A surface of prolines, glycines and small polar side chains gives a binder little to grip, and the charged residues scattered around it need suitable partners if they are to shed their water. That was the problem posed by this site on a putative auto-transporter adhesin head GIN domain-containing protein from the Telluria group.

Target sequence: MKNLHAAALASTLLLAAATAPAPAADKQDNSYGSETRTVAAFSGINLIGPFHVIVTPDAGNTIELSGPRGQFADIETSVNGDTLTVRQPRKEHHGWQFHLSFGKDSQRELVVRISAANLKSLRNAGSGDVELQRYQGQQLSLVSDGPGDITASGKVGALSVTANGSGDLDLRALQSASLNLQMNGPGDVEASGVTQELNLVVNGAGDLDIGDIRANRVSAALHGPGNVALRGSANEIRAEVYGSGDLEACSLSTGAASAVLRGPGEACLAGHIKKLDAEVHGSGDLTVRGLEAQNVRARLAGPGNMILSGTTVALSAQVSGSGELDARQLCARQSDVTVHGPGNAVVAVADKLDANRSRLVTYHR

Starting minibinder, 78 residues: HEELKKDFKKKMKEFFQQLDDDELEELAKSPEMKELMLESYQEMAEILREKNDEKAKEKLKEAFQYFKQQVYKFLESR

The predicted pose of the binder on its target:
């Protein structure tokens, strides 16, 4: 037991005598330059700082700092487990004085270029912007926790995105087979090219725009005031609108639709819809176009309206609130419509003897 | 009221950009501050139901000032 004590003392004395602090005078050197660091292997990146970051799929586990040489010593780079952390410690800068010129300093900005051949996760918690270039992989997790923006390009199998901060995400050049997206902040997200599954949950105030969808299934849950716009095609959509944000999916051609509106938010659905199950309990309106259905089930239980157009074999509708079911443009061969409250329903009913004839029927209590 | 929503989001983004990166990390780690942000978005949604734009603008200004005050209180306690 005494030998551990003696060995510890000898090691401490030797290390203390050999170490010298980095020169502080280099912080005043504004000359442009670069510095390359090689790090242990990593599959995750965690970013905490105001610096601009570029991530590429290159091999070598390298980090290149480019910019004013005096700033390089402030950038800590370390690998713990499988995660590379790049950060700028607060204590070496007096915060608000340092930020006085941040809007005008983009041309003198410190750039951090990271070579990441095996990347599986990227978190930006800082104020600097991040570019993920030419990604190729089976799965990727993107997390935005700060005000810095994320831009990404490439192709991924399973993409998971969590947007908690105020930074915007531009993912329009990043194609995915599946996208699982959770938006909890005020930052906006733009995406494109989902080819199998799209699952989204919007809790925050940020807006979401997803184009070029070619998916089997879309699931959308809107709980906050953020708006969602979807474009492309899907075999089916399940939409739940609980908050005040709107779902604009009338540019998404879908074959089956399920929609529940419980708040003041509105929704628009379209396509060659073969089956519809729709419920409106809140004050928002639901519009559904392009019905070519066997069955339409509609429930209207509040002051909001439901507007349906197209054709169906069977319509089953219940109106129990003060809203209107407007199905003037929905020709139904058979209808079962019940109105329990002060609202109404207007339905176009096909003549059983002549399918080319229809008449408007108004239901009220 | 889309313009009011955009202005509120811009002010939120500008506020977070004024914080240093240690402060941003403390906010990102805190479940209390995540809950405060979600509550603020729900309050904005309620305020945007107000049809009088000047009333909505005043209420959004008050909500934003309260949000900032709570964030500064949290950061000062650290």
């Amino acid at each position: 037991m005494k030998n551990l004590h003696a060995a510890a003392l000898a090691s401490t004395l030797l290390l203390a005598a050999a170490t010298a602090p980095a020169p502080a005078a280099d912080k005043q050197d504004n000359s442009y330059g670069s510095e390359t660091r090689t790090v242990a292997a990593f599959s995750g990146i965690n970013l905490i700082g105001p610096f601009h970051v570029i991530v590429t799929p290159d091999a070598g586990n390298t980090i290149e700092l480019s910019g004013p040489r005096g700033q390089f010593a402030d950038i800590e780079t370390s690998v713990n487990g499988d995660t590379l952390t790049v950060r700028q410690p607060r204590k070496e800068h007096h915060g608000w004085q340092f930020h006085l010129s941040f809007g005008k300093d983009s041309q003198r900005e410190l750039v951090v270029r990271i070579s990441a051949a095996n990347l599986k996760s990227l978190r930006n918690a800082g104020s600097g912007d991040v570019e993920l270039q030419r990604y190729q992989g089976q799965q990727l997790s993107l997390v935005s926790d700060g005000p810095g923006d994320i831009t990404a390009s490439g192709k991924v199998g399973a993409l998971s995105v969590t947007a908690n901060g105020s930074g915007d995400l531009d993912l329009r050049a990043l194609q995915s087979a599946s996208l699982n997206l959770q938006m909890n902040g005020p930052g906006d997200v733009e995406a494109s090219g989902v080819t199998q599954e799209l699952n989204l949950v919007v809790n925050g105030a940020g807006d979401l725009d997803i184009g070029d969808i070619r998916a089997n299934r879309v699931s959308a849950a809107l709980h906050g005031p953020g708006n969602v716009a979807l474009r492309g095609s899907a075999n089916e959509i399940r939409a739940e609108v609980y908050g005040s944000g709107d779902l604009e999916a009338c540019s998404l051609s879908t074959g089956a639709a399920s929609a529940v509106l419980r708040g003041p938010g509105e929704a628009c659905l379209a396509g060659h819809i073969k089956k519809l199950d729709a419920e409106v309990h809140g004050s928002g309106d639901l519009t559904v176009r392009g019905l070519e259905a066997q069955n339409v089930r509609a429930r209207l239980a509040g002051p909001g309206n439901m507007i349906l157009s197209g054709t169906t074999v069977a319509l089953s509708a219940q109106v129990s609130g003060s809203g209107e079911l407007d199905a003037r443009q929905l020709c139904a061969r058979q209808s079962d419509v019940t109105v329990h409250g002060p609202g109404n329903a207007v339905v176009a009913v096909a003549d059983k003897l002549d399918a080319n004839r229809s008449r408007l029927v108004t239901y009220h209590r | 009221h889309e313009e009011l929503k955009k202005d509120f989001k811009k002010k939120m983004k500008e506020f977070f950009q004024q914080l240093d990166d240690d402060e941003l990390e403390e906010l990102a780690k805190s479940p209390e501050m995540k809950e405060l942000m979600l509550e603020s978005y729900q309050e904005m949604a309620e305020i945007l139901r107000e049809k009088n734009d000047e009333k909505a603008k005043e209420k959004l200004k008050e909500a934003f000032q309260y949000f900032k005050q709570q964030v500064y209180k949290f950061l000062e306690s650290r």

Each mutant was made from the best design so far, called the parent, and compared with it. All structures and outcomes here were computed rather than measured, and real binding may differ.

## Glu25Tyr

Consider Glu25Tyr: relative to the parent, predicted affinity was lowered. In the binder's second helix, Glu25 had rested against the target's Ile48. An aromatic ring might seem a reasonable partner for isoleucine, but the mutant could not be placed reliably on the target, leaving the cause unclear.

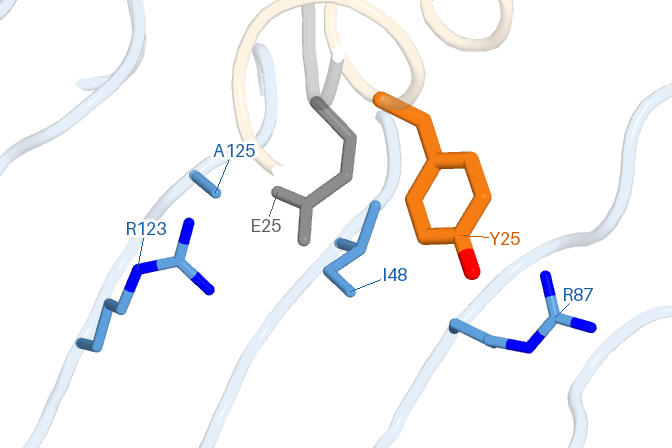
Glu25Tyr, with the old side chain in gray, the new one in orange, and target residues Ile48, Arg87, Arg123 and Ala125 in blue. The close-ups each come from a single predicted structure, whose polar contacts are dashed; some don't hold up in repeat predictions, and the text doesn't count them.

## Asp21Trp

Swapping in Asp21Trp gave a weaker predicted binder. Asp21, at the start of helix 2, had touched the target's Ile48 and Gly49 and hydrogen-bonded to the backbone of Ser127. No trustworthy complex emerged, but a bulky indole probably could not reproduce that close polar fit.

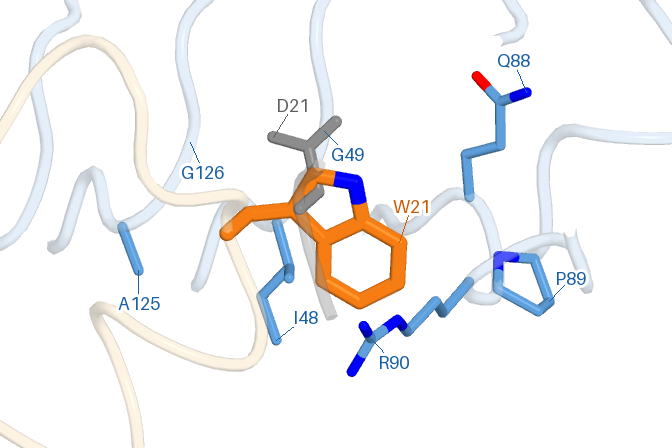
Asp21Trp beside target residues including Ile48, Gly49 and Arg90.

## Leu24Lys

For Leu24Lys, the prediction was greatly weakened binding. Leu24 in helix 2 had lain against the target's Pro147, and with lysine the binder found no convincing position. Putting a charge against a nonpolar proline ring was a likely cost.

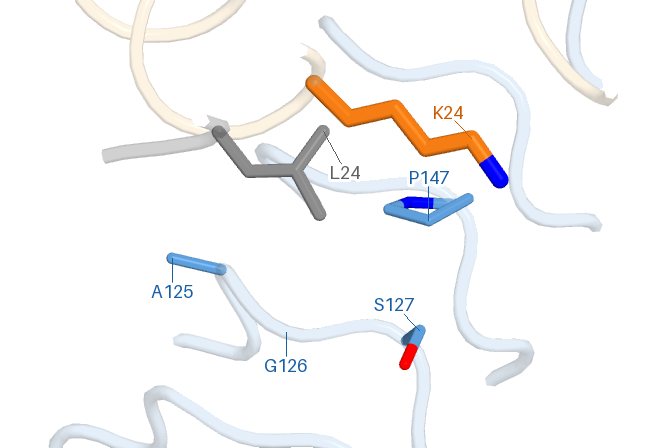
Leu24Lys with target residues Ala125, Gly126, Ser127 and Pro147.

## Lys5Arg

The Lys5Arg mutant was predicted to show stronger binding than the parent. This helix 1 position kept its salt bridge to the target's Asp207 and its packing against Pro225, though it lost a hydrogen bond to that proline's backbone. Elsewhere, the binder's Met12 gained contact with the target's Pro186. Arginine's broader charged group may have let the helix settle better. This mutant became the parent.

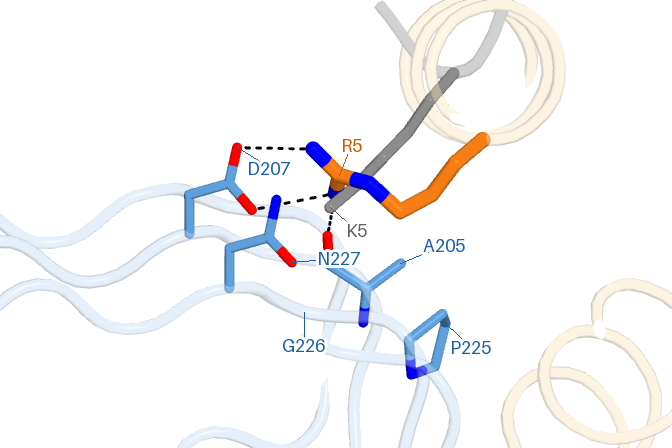
Lys5Arg near target residues including Asp207, Pro225 and Asn227.

## Arg5Leu/Gln17Met/Ala45Arg/Leu48Lys

Following Arg5Leu/Gln17Met/Ala45Arg/Leu48Lys, the binder was modelled to bind more weakly. It shifted on the target, with Met17 meeting the target's Ser127 and Pro147. In helix 3, Arg45 hydrogen-bonded to the target's His223, and Lys48 to Asn227 and Ser244. However, Leu5 gave up the Asp207 salt bridge, and the binder's Lys13 and Phe16 also lost contacts. Those helix 1 losses may have outweighed the gains, though no single replacement could be blamed.

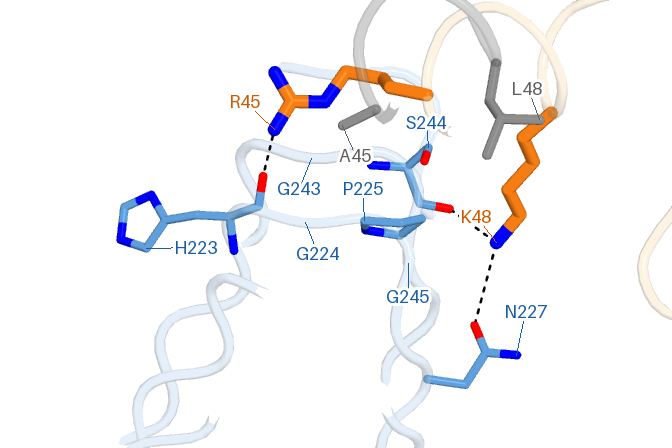
Ala45Arg/Leu48Lys among target residues including His223, Asn227 and Ser244.

## Glu2Leu

Given Glu2Leu, the mutant was expected to fall far short of the parent. Glu2, near the start of helix 1, had hydrogen-bonded to the target's Asn227, whereas leucine made no lasting contact. That loss may have mattered, but with contacts both gained and lost elsewhere, the size of the drop was not fully explained.

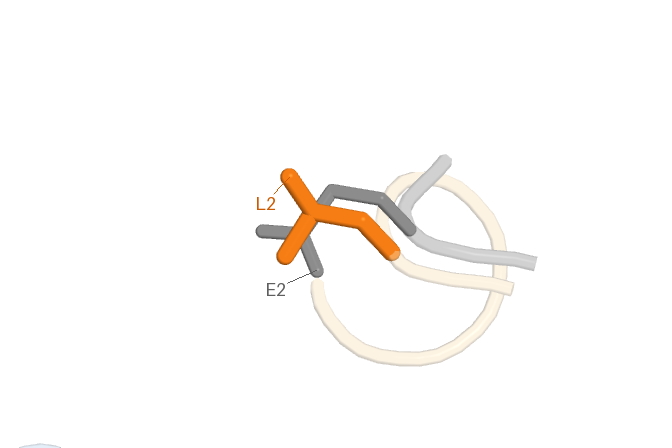
Glu2Leu, with the old binder laid onto the new pose and no target residue near enough to draw.

## Lys13His

Consider Lys13His, which raised predicted affinity relative to the parent. In helix 1, lysine had touched the target's Ser166 and Pro186 and formed salt bridges with Asp168 and Asp188. Histidine instead nestled against Pro147 and Ser166, hydrogen-bonding to both the serine's backbone and its side chain. The binder's Phe16 also reached Pro147. A compact polar ring apparently suited this spot better than a flexible charge, and His13 was carried forward.

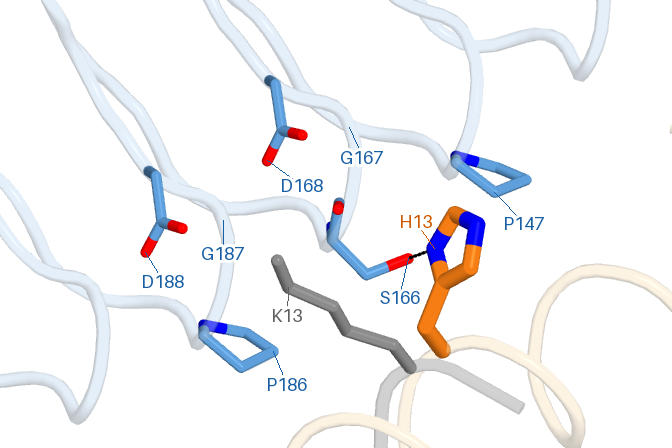
Lys13His with target residues including Pro147, Ser166, Asp168 and Asp188.

## Tyr41His

With Tyr41His swapped in, the binder ended up weaker in the prediction. Tyr41 in helix 3 had covered the target's Gly185, Pro186, Gly204 and Ala205. The smaller ring lost Pro186, and although the binder's Met37 picked up that proline, this seemingly did not compensate.

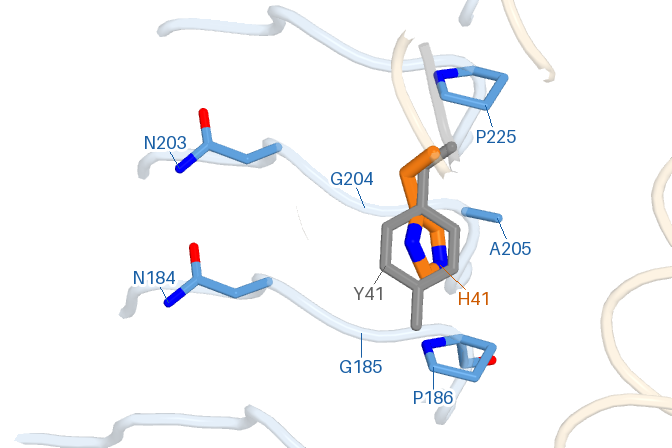
Tyr41His over target residues including Gly185, Pro186, Gly204 and Ala205.

## Asp21Gly/Ala28Leu/Leu38Ile/Tyr41Phe

For Asp21Gly/Ala28Leu/Leu38Ile/Tyr41Phe, the computed verdict was much weaker binding. No dependable complex was obtained. Glycine removed the side chain that had bonded to the target's Ser127, leucine added bulk beside its Asp145, and the helix 3 replacements altered residues lying on its Asn184, Asn203 and Pro186. Any of these could have contributed.

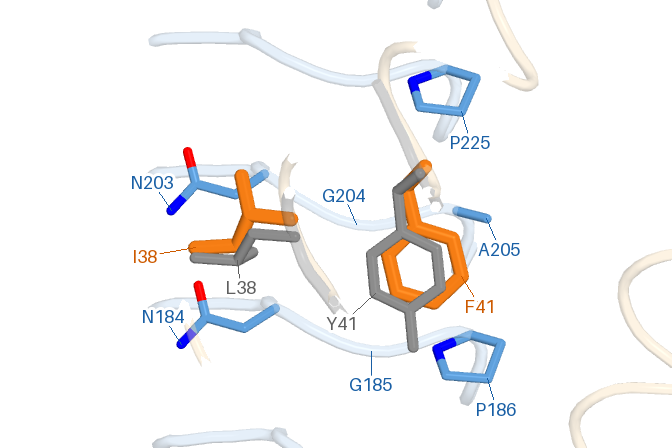
Leu38Ile/Tyr41Phe near target residues including Asn184, Pro186 and Asn203.

## Ala45Gly

The Ala45Gly mutant was expected to bind more strongly than the parent. Alanine in helix 3 had pressed on the target's Pro225, while glycine only grazed Pro225 and Ser244. The binder's Arg5 gained a hydrogen bond to the Pro225 backbone. Glycine usually destabilizes helices, but removing the methyl group may have eased the fit around this proline. Gly45 was kept.

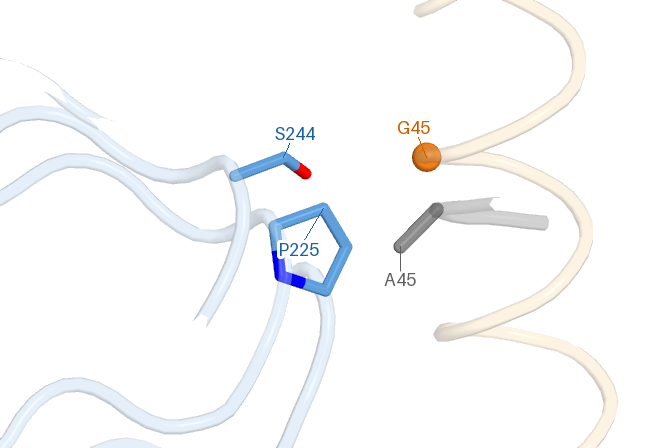
Ala45Gly beside target residues Pro225 and Ser244.

## Asp22Glu/Glu23Asp/Lys29Gln/Tyr41His

Following Asp22Glu/Glu23Asp/Lys29Gln/Tyr41His, modelled binding grew stronger. In helix 2, Glu22 retained a salt bridge to the target's Arg87 and added packing against Pro89 and Arg90. Position 23, previously unengaged, paired with Arg90 and hydrogen-bonded to the target's His99, while Gln29 merely brushed Arg123. The backbones of binder residues Gln17 and Gln18 gained hydrogen bonds to the target's Lys104 and Ser101, respectively.

His41, unfavorable alone in an earlier parent, this time held on to Pro186. The helix 2 contacts plausibly drove the gain, but no replacement was isolated in this parent. All four were carried forward.

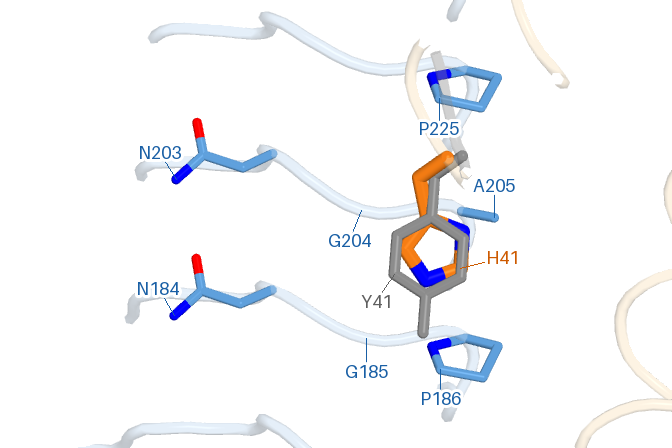
Tyr41His with target residues including Gly185, Pro186, Ala205 and Pro225.

## Leu19Gln/Glu25Asp/Glu26Val/Arg49Leu

Given Leu19Gln/Glu25Asp/Glu26Val/Arg49Leu, the mutant was expected to roughly equal the parent. Asp25 preserved contact with the target's Ile48 and a salt bridge to Arg123, Leu49 still met its Pro264, and position 26 stayed out of the interface. Hydrogen bonds from the binder's backbone around loop position 19 to the target's Ser101 and Lys104 disappeared, at little apparent net cost. The parent was retained.

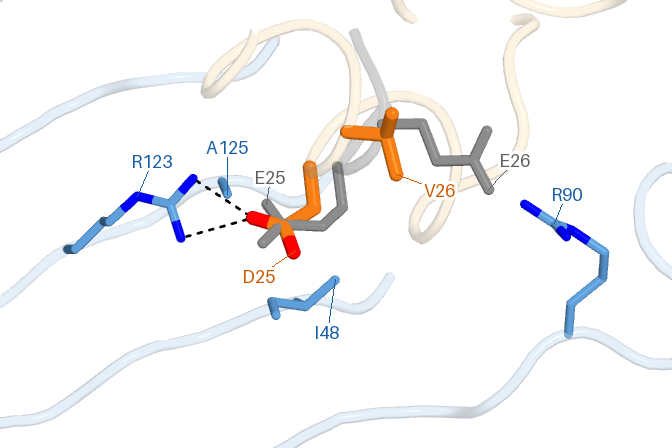
Glu25Asp/Glu26Val near target residues Ile48, Arg90, Arg123 and Ala125.

## Asp20Tyr/Ala28Glu/Tyr72Lys/Glu76Phe

Consider Asp20Tyr/Ala28Glu/Tyr72Lys/Glu76Phe: predicted affinity was sharply lowered, and the binder's placement became uncertain. Tyr20 removed a loop charge that had paired with the target's Arg90, and Glu28 put an acid where alanine had touched its Asp145. Both were plausible penalties. Positions 72 and 76 in helix 4 had made no stable target contact, but could have affected the fold.

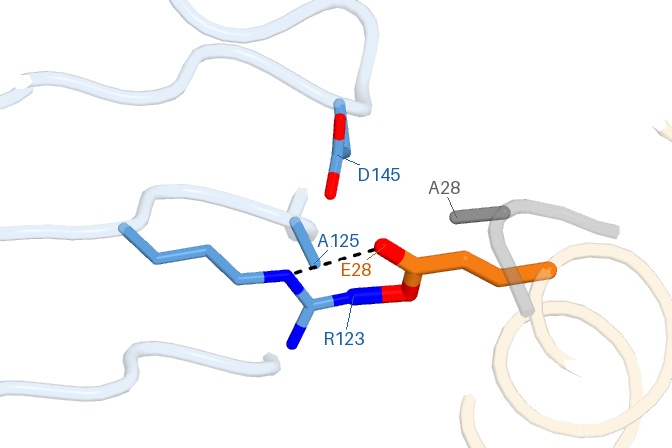
Ala28Glu with target residues Arg123, Ala125 and Asp145.

## What the predictions favored

The best design carried Lys5Arg/Lys13His/Asp22Glu/Glu23Asp/Lys29Gln/Tyr41His/Ala45Gly. It was predicted to bind far better than the start, with a confidently modelled interface.

Final sequence: HEELRKDFKKKMHEFFQQLDDEDLEELAQSPEMKELMLESHQEMGEILREKNDEKAKEKLKEAFQYFKQQVYKFLESR

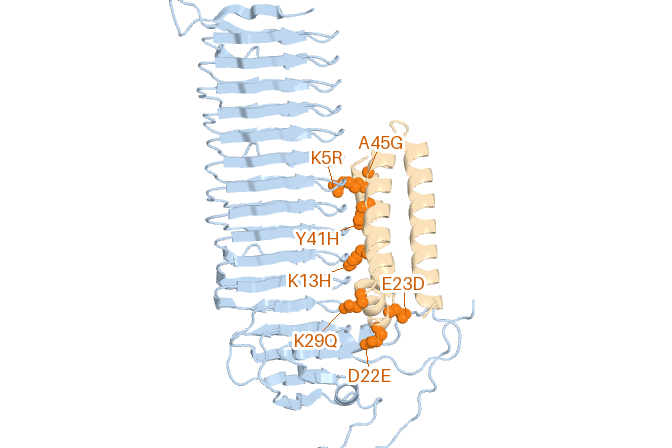
The final complex, with the target in pale blue, the binder in pale orange and side chains that differ from the start as orange spheres.

On the binder's helix 1, the predictions favored Arg5 and Lys9 facing the target's acidic Asp207 and Asp188 patch, and a hydrogen-bonding ring at 13 against Ser166. Acids at binder positions 20 to 23 and 25 complemented the target's Arg87, Arg90, Lys104 and Arg123. The target's prolines suited uncharged partners: leucine at 24 on Pro147, a ring at 41 covering Pro186, and minimal bulk at 45 beside Pro225.

The predictions argued against a positive charge at 24, large aromatics at 21 or 25, and leucine in place of Glu2. More tentatively, since the evidence came from combined replacements, they also discouraged enlarging Ala28 or removing the charges at 5 and 20.